# Fitting a nanobody to a helical patch on a dehydrogenase

How do you grip a surface that mixes tiny alanines with bulky hydrophobic side chains and a few polar ones? Burying greasy surface pays only if the shapes match, and polar groups that lose their water need new partners. Here that problem is posed by a mostly helical site on a Paenibacillaceae dehydrogenase, possibly a single domain of it.

Target: MKHQAKNQQPELPKARNIRRTCQSELYRAIKRMKVWIPEDKVKAAEKLYFQKVAANLVWIHENRSNRQKQLEWWEAHVCDELVAILEVDRQRFADAFKDAYGG

Starting nanobody: QVQLVESGGGLVQSGDSLRLSCTASGRDFRLYNMGWYRQAPGKRRELVADIFFFDMTDYADSVKGRFTISRDNTKDTVYLQMNSLKPEDTAVYYCNANRGPGGGGYWGKGTQVTVSS

Predicted structure:
Amino acid sequence: MKHQAKNQQPELPKARNIRRTCQSELYRAIKRMKVWIPEDKVKAAEKLYFQKVAANLVWIHENRSNRQKQLEWWEAHVCDELVAILEVDRQRFADAFKDAYGG
Amino acid sequence: QVQLVESGGGLVQSGDSLRLSCTASGRDFRLYNMGWYRQAPGKRRELVADIFFFDMTDYADSVKGRFTISRDNTKDTVYLQMNSLKPEDTAVYYCNANRGPGGGGYWGKGTQVTVSS
Repeated sequence: MKHQAKNQQPELPKARNIRRTCQSELYRAIKRMKVWIPEDKVKAAEKLYFQKVAANLVWIHENRSNRQKQLEWWEAHVCDELVAILEVDRQRFADAFKDAYGG
Repeated sequence: QVQLVESGGGLVQSGDSLRLSCTASGRDFRLYNMGWYRQAPGKRRELVADIFFFDMTDYADSVKGRFTISRDNTKDTVYLQMNSLKPEDTAVYYCNANRGPGGGGYWGKGTQVTVSS
């Protein structure tokens, strides 16, 4: 097989990869807030976030190189529901998530 | 572009079941989120059920346990099985196909469901 170093795959990410990405993004945001959150709330937040990504998967994939656009979507459609589950300060969580995103 | 055609509506009695179908024409049906919405006279169009990627679903509280959304990507068709129908389920039911925020949605013309006491 010749090199395939840049094989543009039109296929969408698989469920396992999306689940891991959602978990990682939440973990990094929570870590930045330096608060302890019960495991059951963290798991519920991961599940909700995965559902939101699944509902918007094609749009997210098509905009995967536009971090600002994805953060605007996240803040408009995801942030408040995560805050409700995690029971954290909205401003601190949103700031922590945006700081961790892409970094 | 996607065109959506609903079928299966009608007049039924309270307690009856109906199955709605919505067939899409166009490419890449499997890449669309599909949903059913309904609108009763004088009310806003409301979500009834959505089906997303990975067979994720969401239902309005008023229909949970009674309605089931499903899809068959080999037939480009989404279904709404409506059991234990009530007069308050009376509405025009619309099929929707969308790809998330910022993507224009496509709507069917709707099918009337009327549930008599």

All structures and outcomes here are computed, with no experimental confirmation. Numbering runs sequentially along each chain, without an antibody scheme. Each design mutates the incumbent, the best binder so far, and is compared with it.

## Design 1: F52W

Is F52W good or bad for binding?

Prediction: bad. The binder's Phe52, in CDR2, rests on target Ala55. With tryptophan the complex cannot be placed reliably, perhaps because the larger ring crowds the helix.

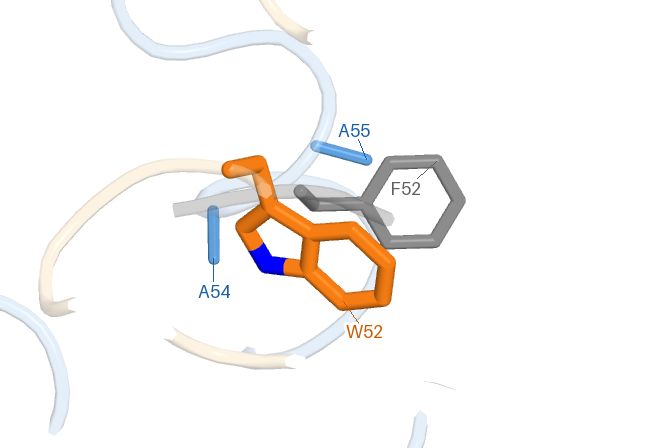
F52W near target Ala54 and Ala55, with the old side chain gray, the new one orange and target residues blue. Throughout, dashed lines are the polar contacts of just the one model drawn; the text counts only contacts that most of the models share.

## Design 2: R99D

How does R99D change binding?

Prediction: it erodes binding. Arg99 in CDR3 forms a salt bridge with target Glu62. Aspartate reverses the charge, plausibly turning attraction into repulsion, though its pose is uncertain.

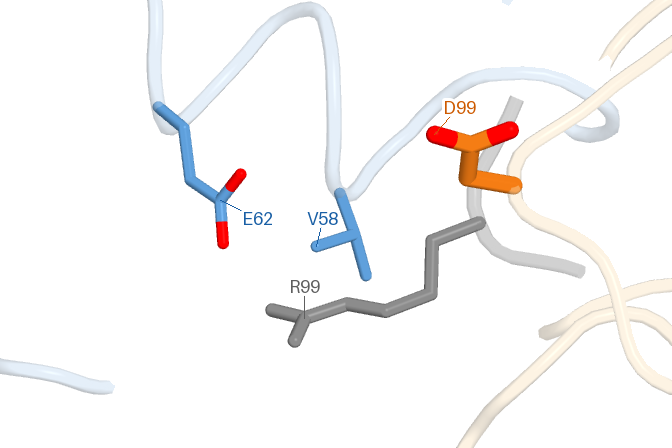
R99D laid onto the earlier design's pose, with target Val58 and Glu62.

## Design 3: F53V

What is the net effect of F53V?

Prediction: a net loss in binding. CDR2's Phe53 lies against target Leu12, Leu57 and Val58. No dependable arrangement emerges for valine, which may be too short to span this hydrophobic cluster.

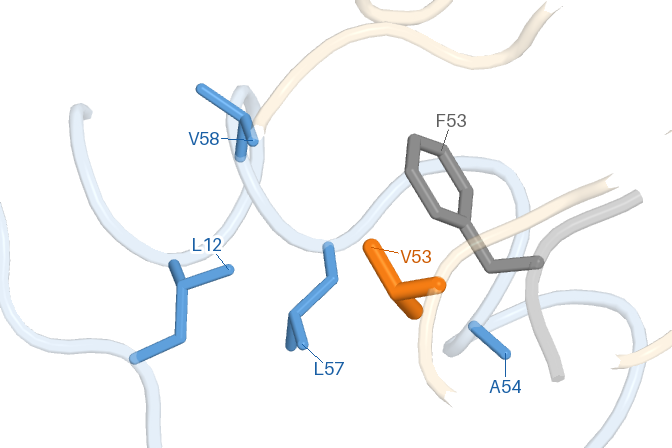
F53V beside target Leu12, Ala54, Leu57 and Val58.

## Design 4: F54W

What does F54W do to affinity?

Prediction: affinity decreases. Phe54 in CDR2 nestles among target Lys14, Ala15, Ile18, Phe50, Ala54 and Leu57. Tryptophan leaves the docking unresolved, and such an enclosed spot may have no room for a second ring.

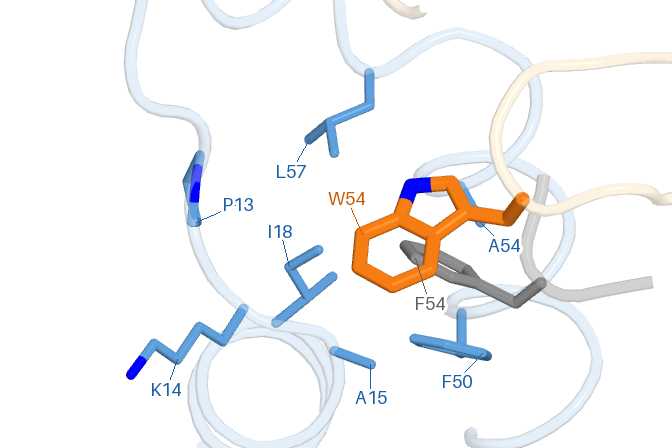
F54W amid target residues including Ile18, Phe50 and Leu57.

## Design 5: R99H

Does R99H help or hurt binding?

Prediction: it hurts. Histidine is shorter than arginine and mostly neutral, so it probably cannot sustain the salt bridge to target Glu62. Its own contacts are unclear.

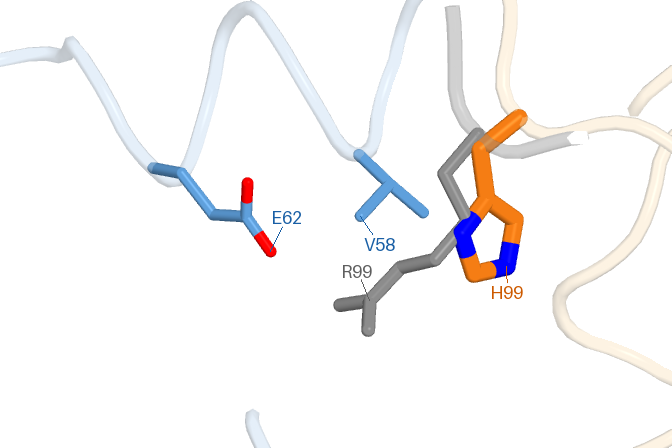
R99H near target Val58 and Glu62.

## Design 6: G100L

How does binding respond to G100L?

Prediction: it weakens. Gly100 in CDR3 only grazes target Asn56 and Trp59, and leucine yields no trustworthy complex. The loop may need glycine's backbone freedom, or simply lack space.

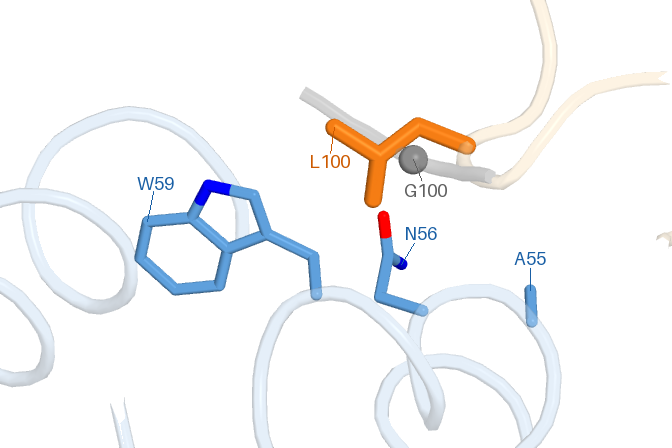
G100L beside target Ala55, Asn56 and Trp59.

## Design 7: M56V

Where does M56V leave binding overall?

Prediction: a large net gain. Met56 in CDR2 contacts target Phe50 and Gln51. Valine keeps both and adds target Ala54, which the binder's Phe52 now touches too. A compact, branched side chain may let the loop sit closer, with less flexibility to give up on binding. M56V joins the incumbent.

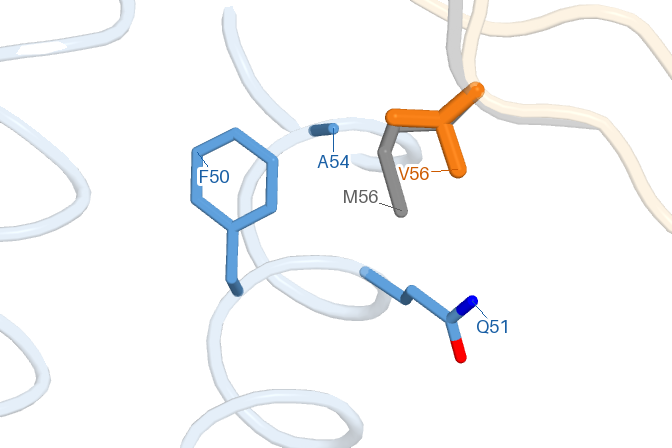
M56V with target Phe50, Gln51 and Ala54, the old binder laid onto the new pose.

## Design 8: N33Y

How does N33Y affect affinity?

Prediction: affinity drops sharply. Asn33 in CDR1 sits against target Ala55 and hydrogen bonds to its backbone. Tyrosine, whose placement is unresolved, is probably too bulky to reproduce that close approach.

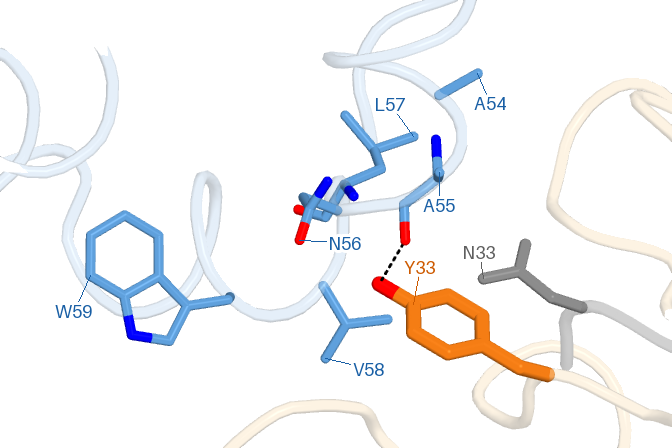
N33Y beside the target stretch from Ala54 to Trp59.

## Design 9: V56P

Is V56P good or bad for binding?

Prediction: very bad. Val56 fits against target Phe50, Gln51 and Ala54, while proline gives no credible pose. Though also compact, proline restricts the backbone and removes its amide hydrogen, which could distort CDR2.

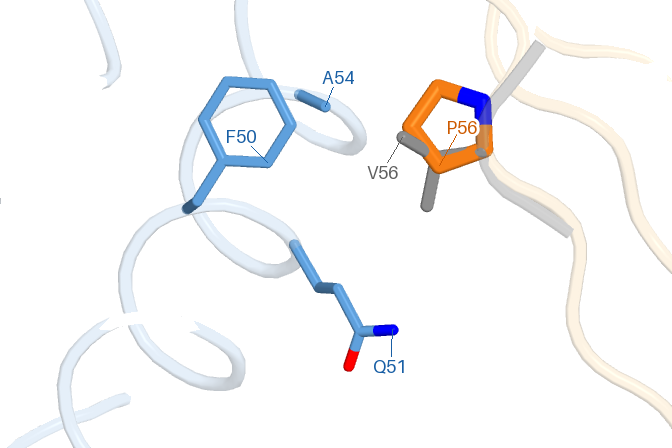
V56P laid onto the earlier design's pose, with target Phe50, Gln51 and Ala54.

## Design 10: R30G

How does R30G change binding?

Prediction: it erodes binding. Arg30 in CDR1 hydrogen bonds to Gln9 in a target loop. Glycine makes no lasting contact, suggesting that this peripheral bond contributes.

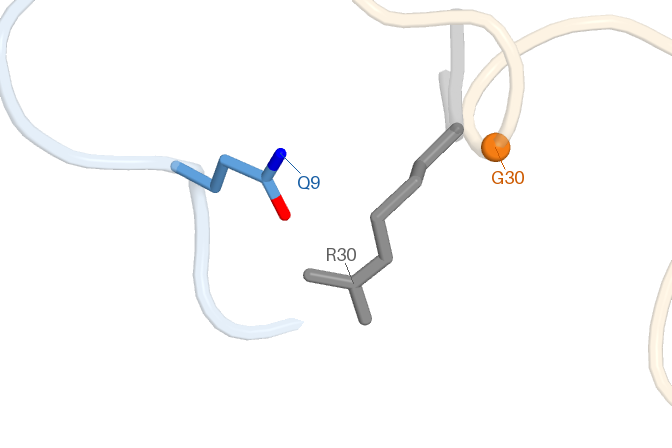
R30G near target Gln9.

## Design 11: N33A

What is the net effect of N33A?

Prediction: a net loss in binding. Alanine gives up the hydrogen bond to target Ala55 and just brushes that residue. The binder's Phe54 also loses target Ile18, and its Val56 loses target Phe50, so Asn33 may help seat CDR2 as well.

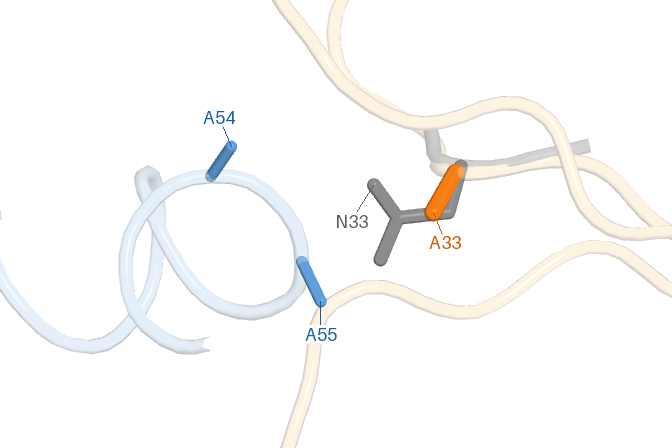
N33A beside target Ala54 and Ala55.

## Design 12: F54L

What does F54L do to affinity?

Prediction: affinity falls steeply. Leucine stays hydrophobic but probably underfills the space Phe54 occupies between target Ile18, Phe50 and Leu57. The variant has no reliable docking to inspect.

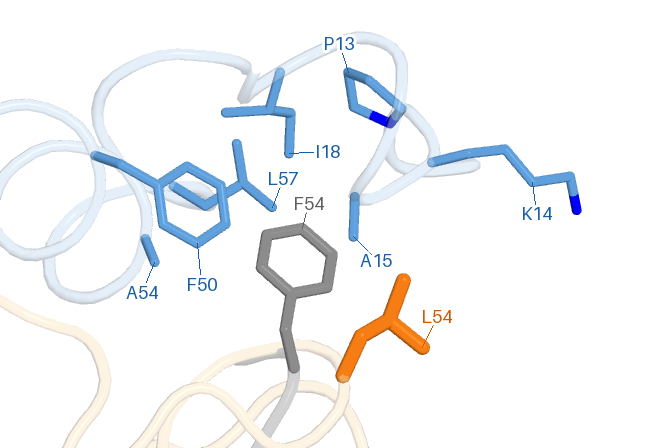
F54L amid target residues including Ile18, Phe50 and Leu57.

## Design 13: F53I

Does F53I help or hurt binding?

Prediction: it hurts badly. In the incumbent, Phe53 covers target Leu12, Ala54, Leu57 and Val58. Isoleucine's contacts are uncertain, but like valine it branches near the backbone and lacks the broad, flat face this cluster seems to prefer.

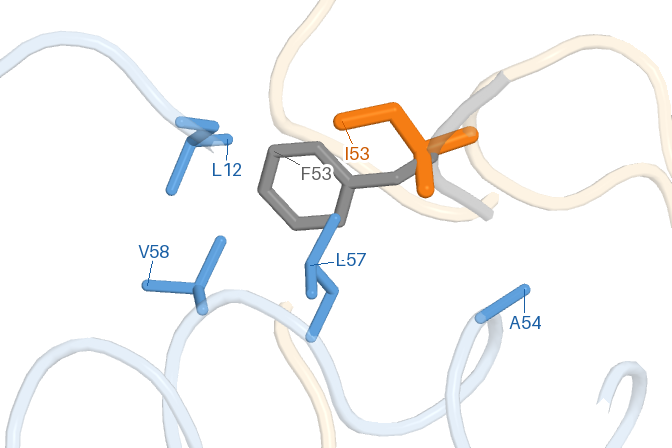
F53I beside target Leu12, Ala54, Leu57 and Val58.

## Design 14: F52H

How does binding respond to F52H?

Prediction: it weakens greatly. Phe52 now lies across target Ala54 and Ala55, whose methyl groups offer histidine's polar ring no hydrogen bonds. The pose is doubtful, but together with tryptophan this suggests that aromaticity alone is insufficient.

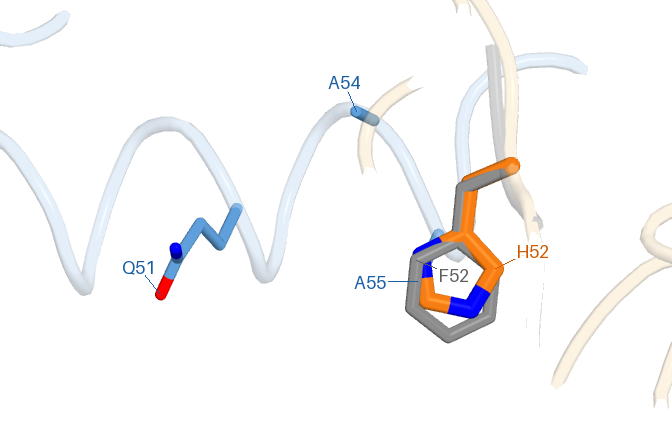
F52H near target Gln51, Ala54 and Ala55.

## Design 15: F54M

Where does F54M leave binding overall?

Prediction: a large net loss, with no well-defined complex. Flexible methionine might mold to the pocket around target Ile18 and Phe50, yet it joins tryptophan and leucine in falling short. The pocket appears to select for phenylalanine's shape.

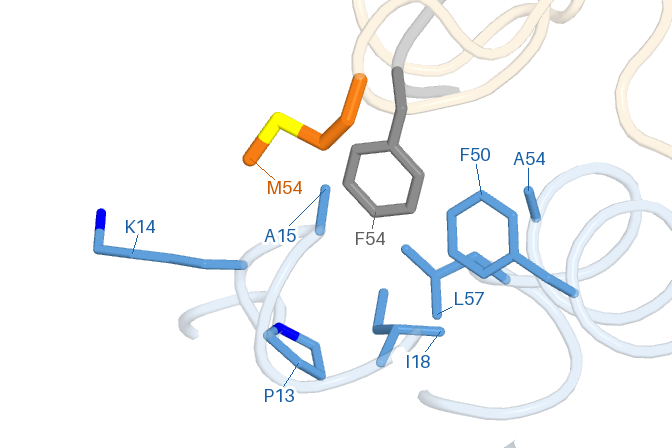
F54M amid target residues including Ile18, Phe50 and Leu57.

## Design 16: L31I

How does L31I affect affinity?

Prediction: affinity decreases. Leu31 in CDR1 lightly touches target Pro10, Leu12 and Val58, while isoleucine reaches only Val58. Such faint contacts do not clearly explain the loss.

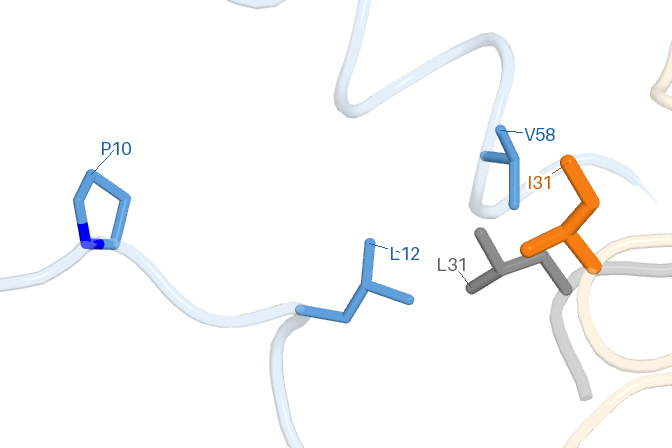
L31I near target Pro10, Leu12 and Val58.

## Design 17: N33Q

Is N33Q good or bad for binding?

Prediction: very bad. Glutamine keeps the amide but adds a carbon, and the binder finds no convincing placement. Alongside tyrosine and alanine, this suggests that bonding to the backbone of target Ala55 takes both the amide and the right reach.

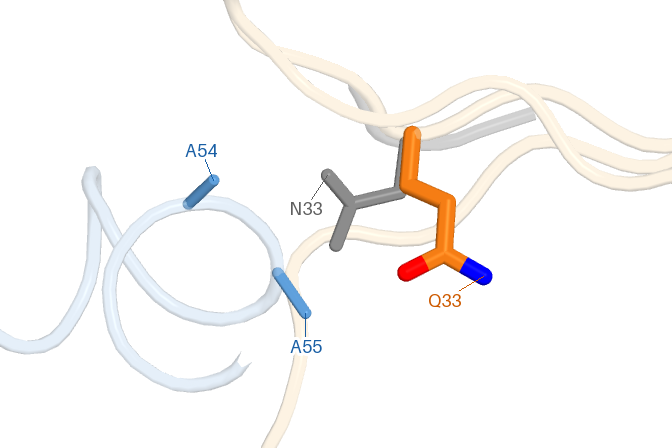
N33Q beside target Ala54 and Ala55.

## Design 18: F53E

How does F53E change binding?

Prediction: it severely erodes binding. The geometry is unresolved, but glutamate would put a charge where the ring met target Leu12, Leu57 and Val58, with nothing there to replace its water.

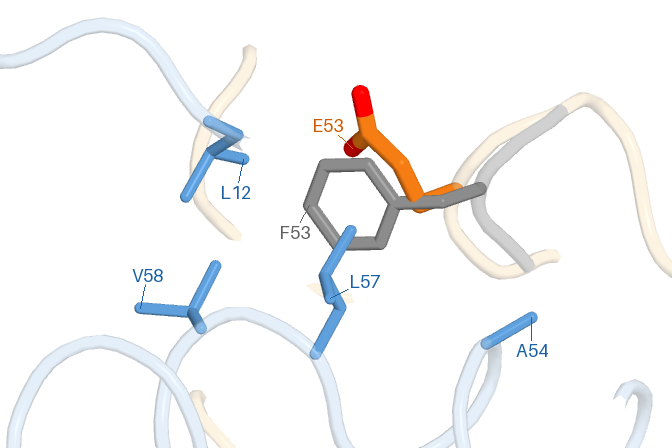
F53E beside target Leu12, Ala54, Leu57 and Val58.

## Design 19: P101Y

What is the net effect of P101Y?

Prediction: a large net gain in binding. The incumbent's Pro101, in CDR3, leans on target Asn56 and Trp59. Tyrosine packs against target Trp59, Trp73 and His77 and makes a backbone hydrogen bond to target Asn56. The binder's Phe52 also picks up target Gln51. The ring plausibly suits this aromatic patch, and replacing proline frees a backbone amide hydrogen. P101Y is kept.

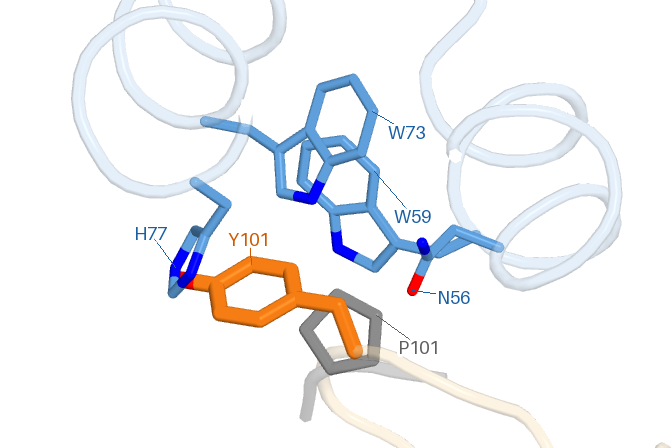
P101Y with target Asn56, Trp59, Trp73 and His77.

## What this target wants

The best design overall is M56V+P101Y, predicted to bind far better than the start and with a confidently modelled interface.

Final nanobody: QVQLVESGGGLVQSGDSLRLSCTASGRDFRLYNMGWYRQAPGKRRELVADIFFFDVTDYADSVKGRFTISRDNTKDTVYLQMNSLKPEDTAVYYCNANRGYGGGGYWGKGTQVTVSS

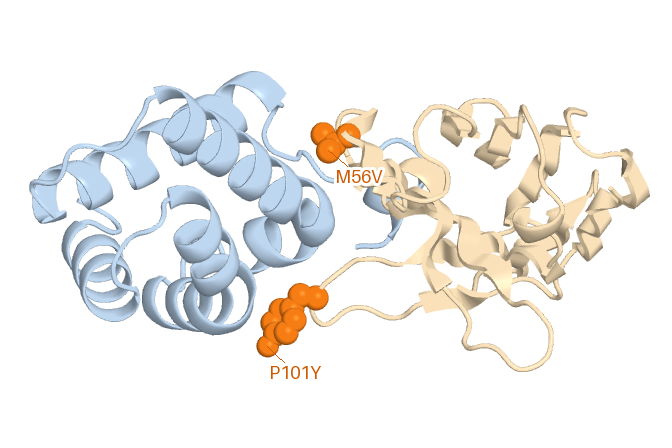
The whole final complex, target pale blue and binder pale orange, with side chains that differ from the start as orange spheres.

The predictions favor a hydrophobic CDR2 core: Phe52 over target Ala54 and Ala55, Phe53 against target Leu12, Leu57 and Val58, and Phe54 in the pocket lined by target Ile18 and Phe50. Beside them, position 56 does best with compact valine. In CDR3, they favor tyrosine at 101, facing target Trp59, Trp73 and His77.

In CDR1, they favor Asn33 for its bond to the backbone of target Ala55, Arg30 for target Gln9, and Leu31 beside target Pro10. Arginine is also preferred at 99, although its early salt bridge to target Glu62 is not among the final contacts.

The computed results argue against resizing the phenylalanines or making them polar, changing the reach at 33, placing proline at 56, or adding bulk at 100. Many of those variants lack a reliable pose, so the reasons remain inferences, but the modelled site seems to demand matching shape as well as matching chemistry.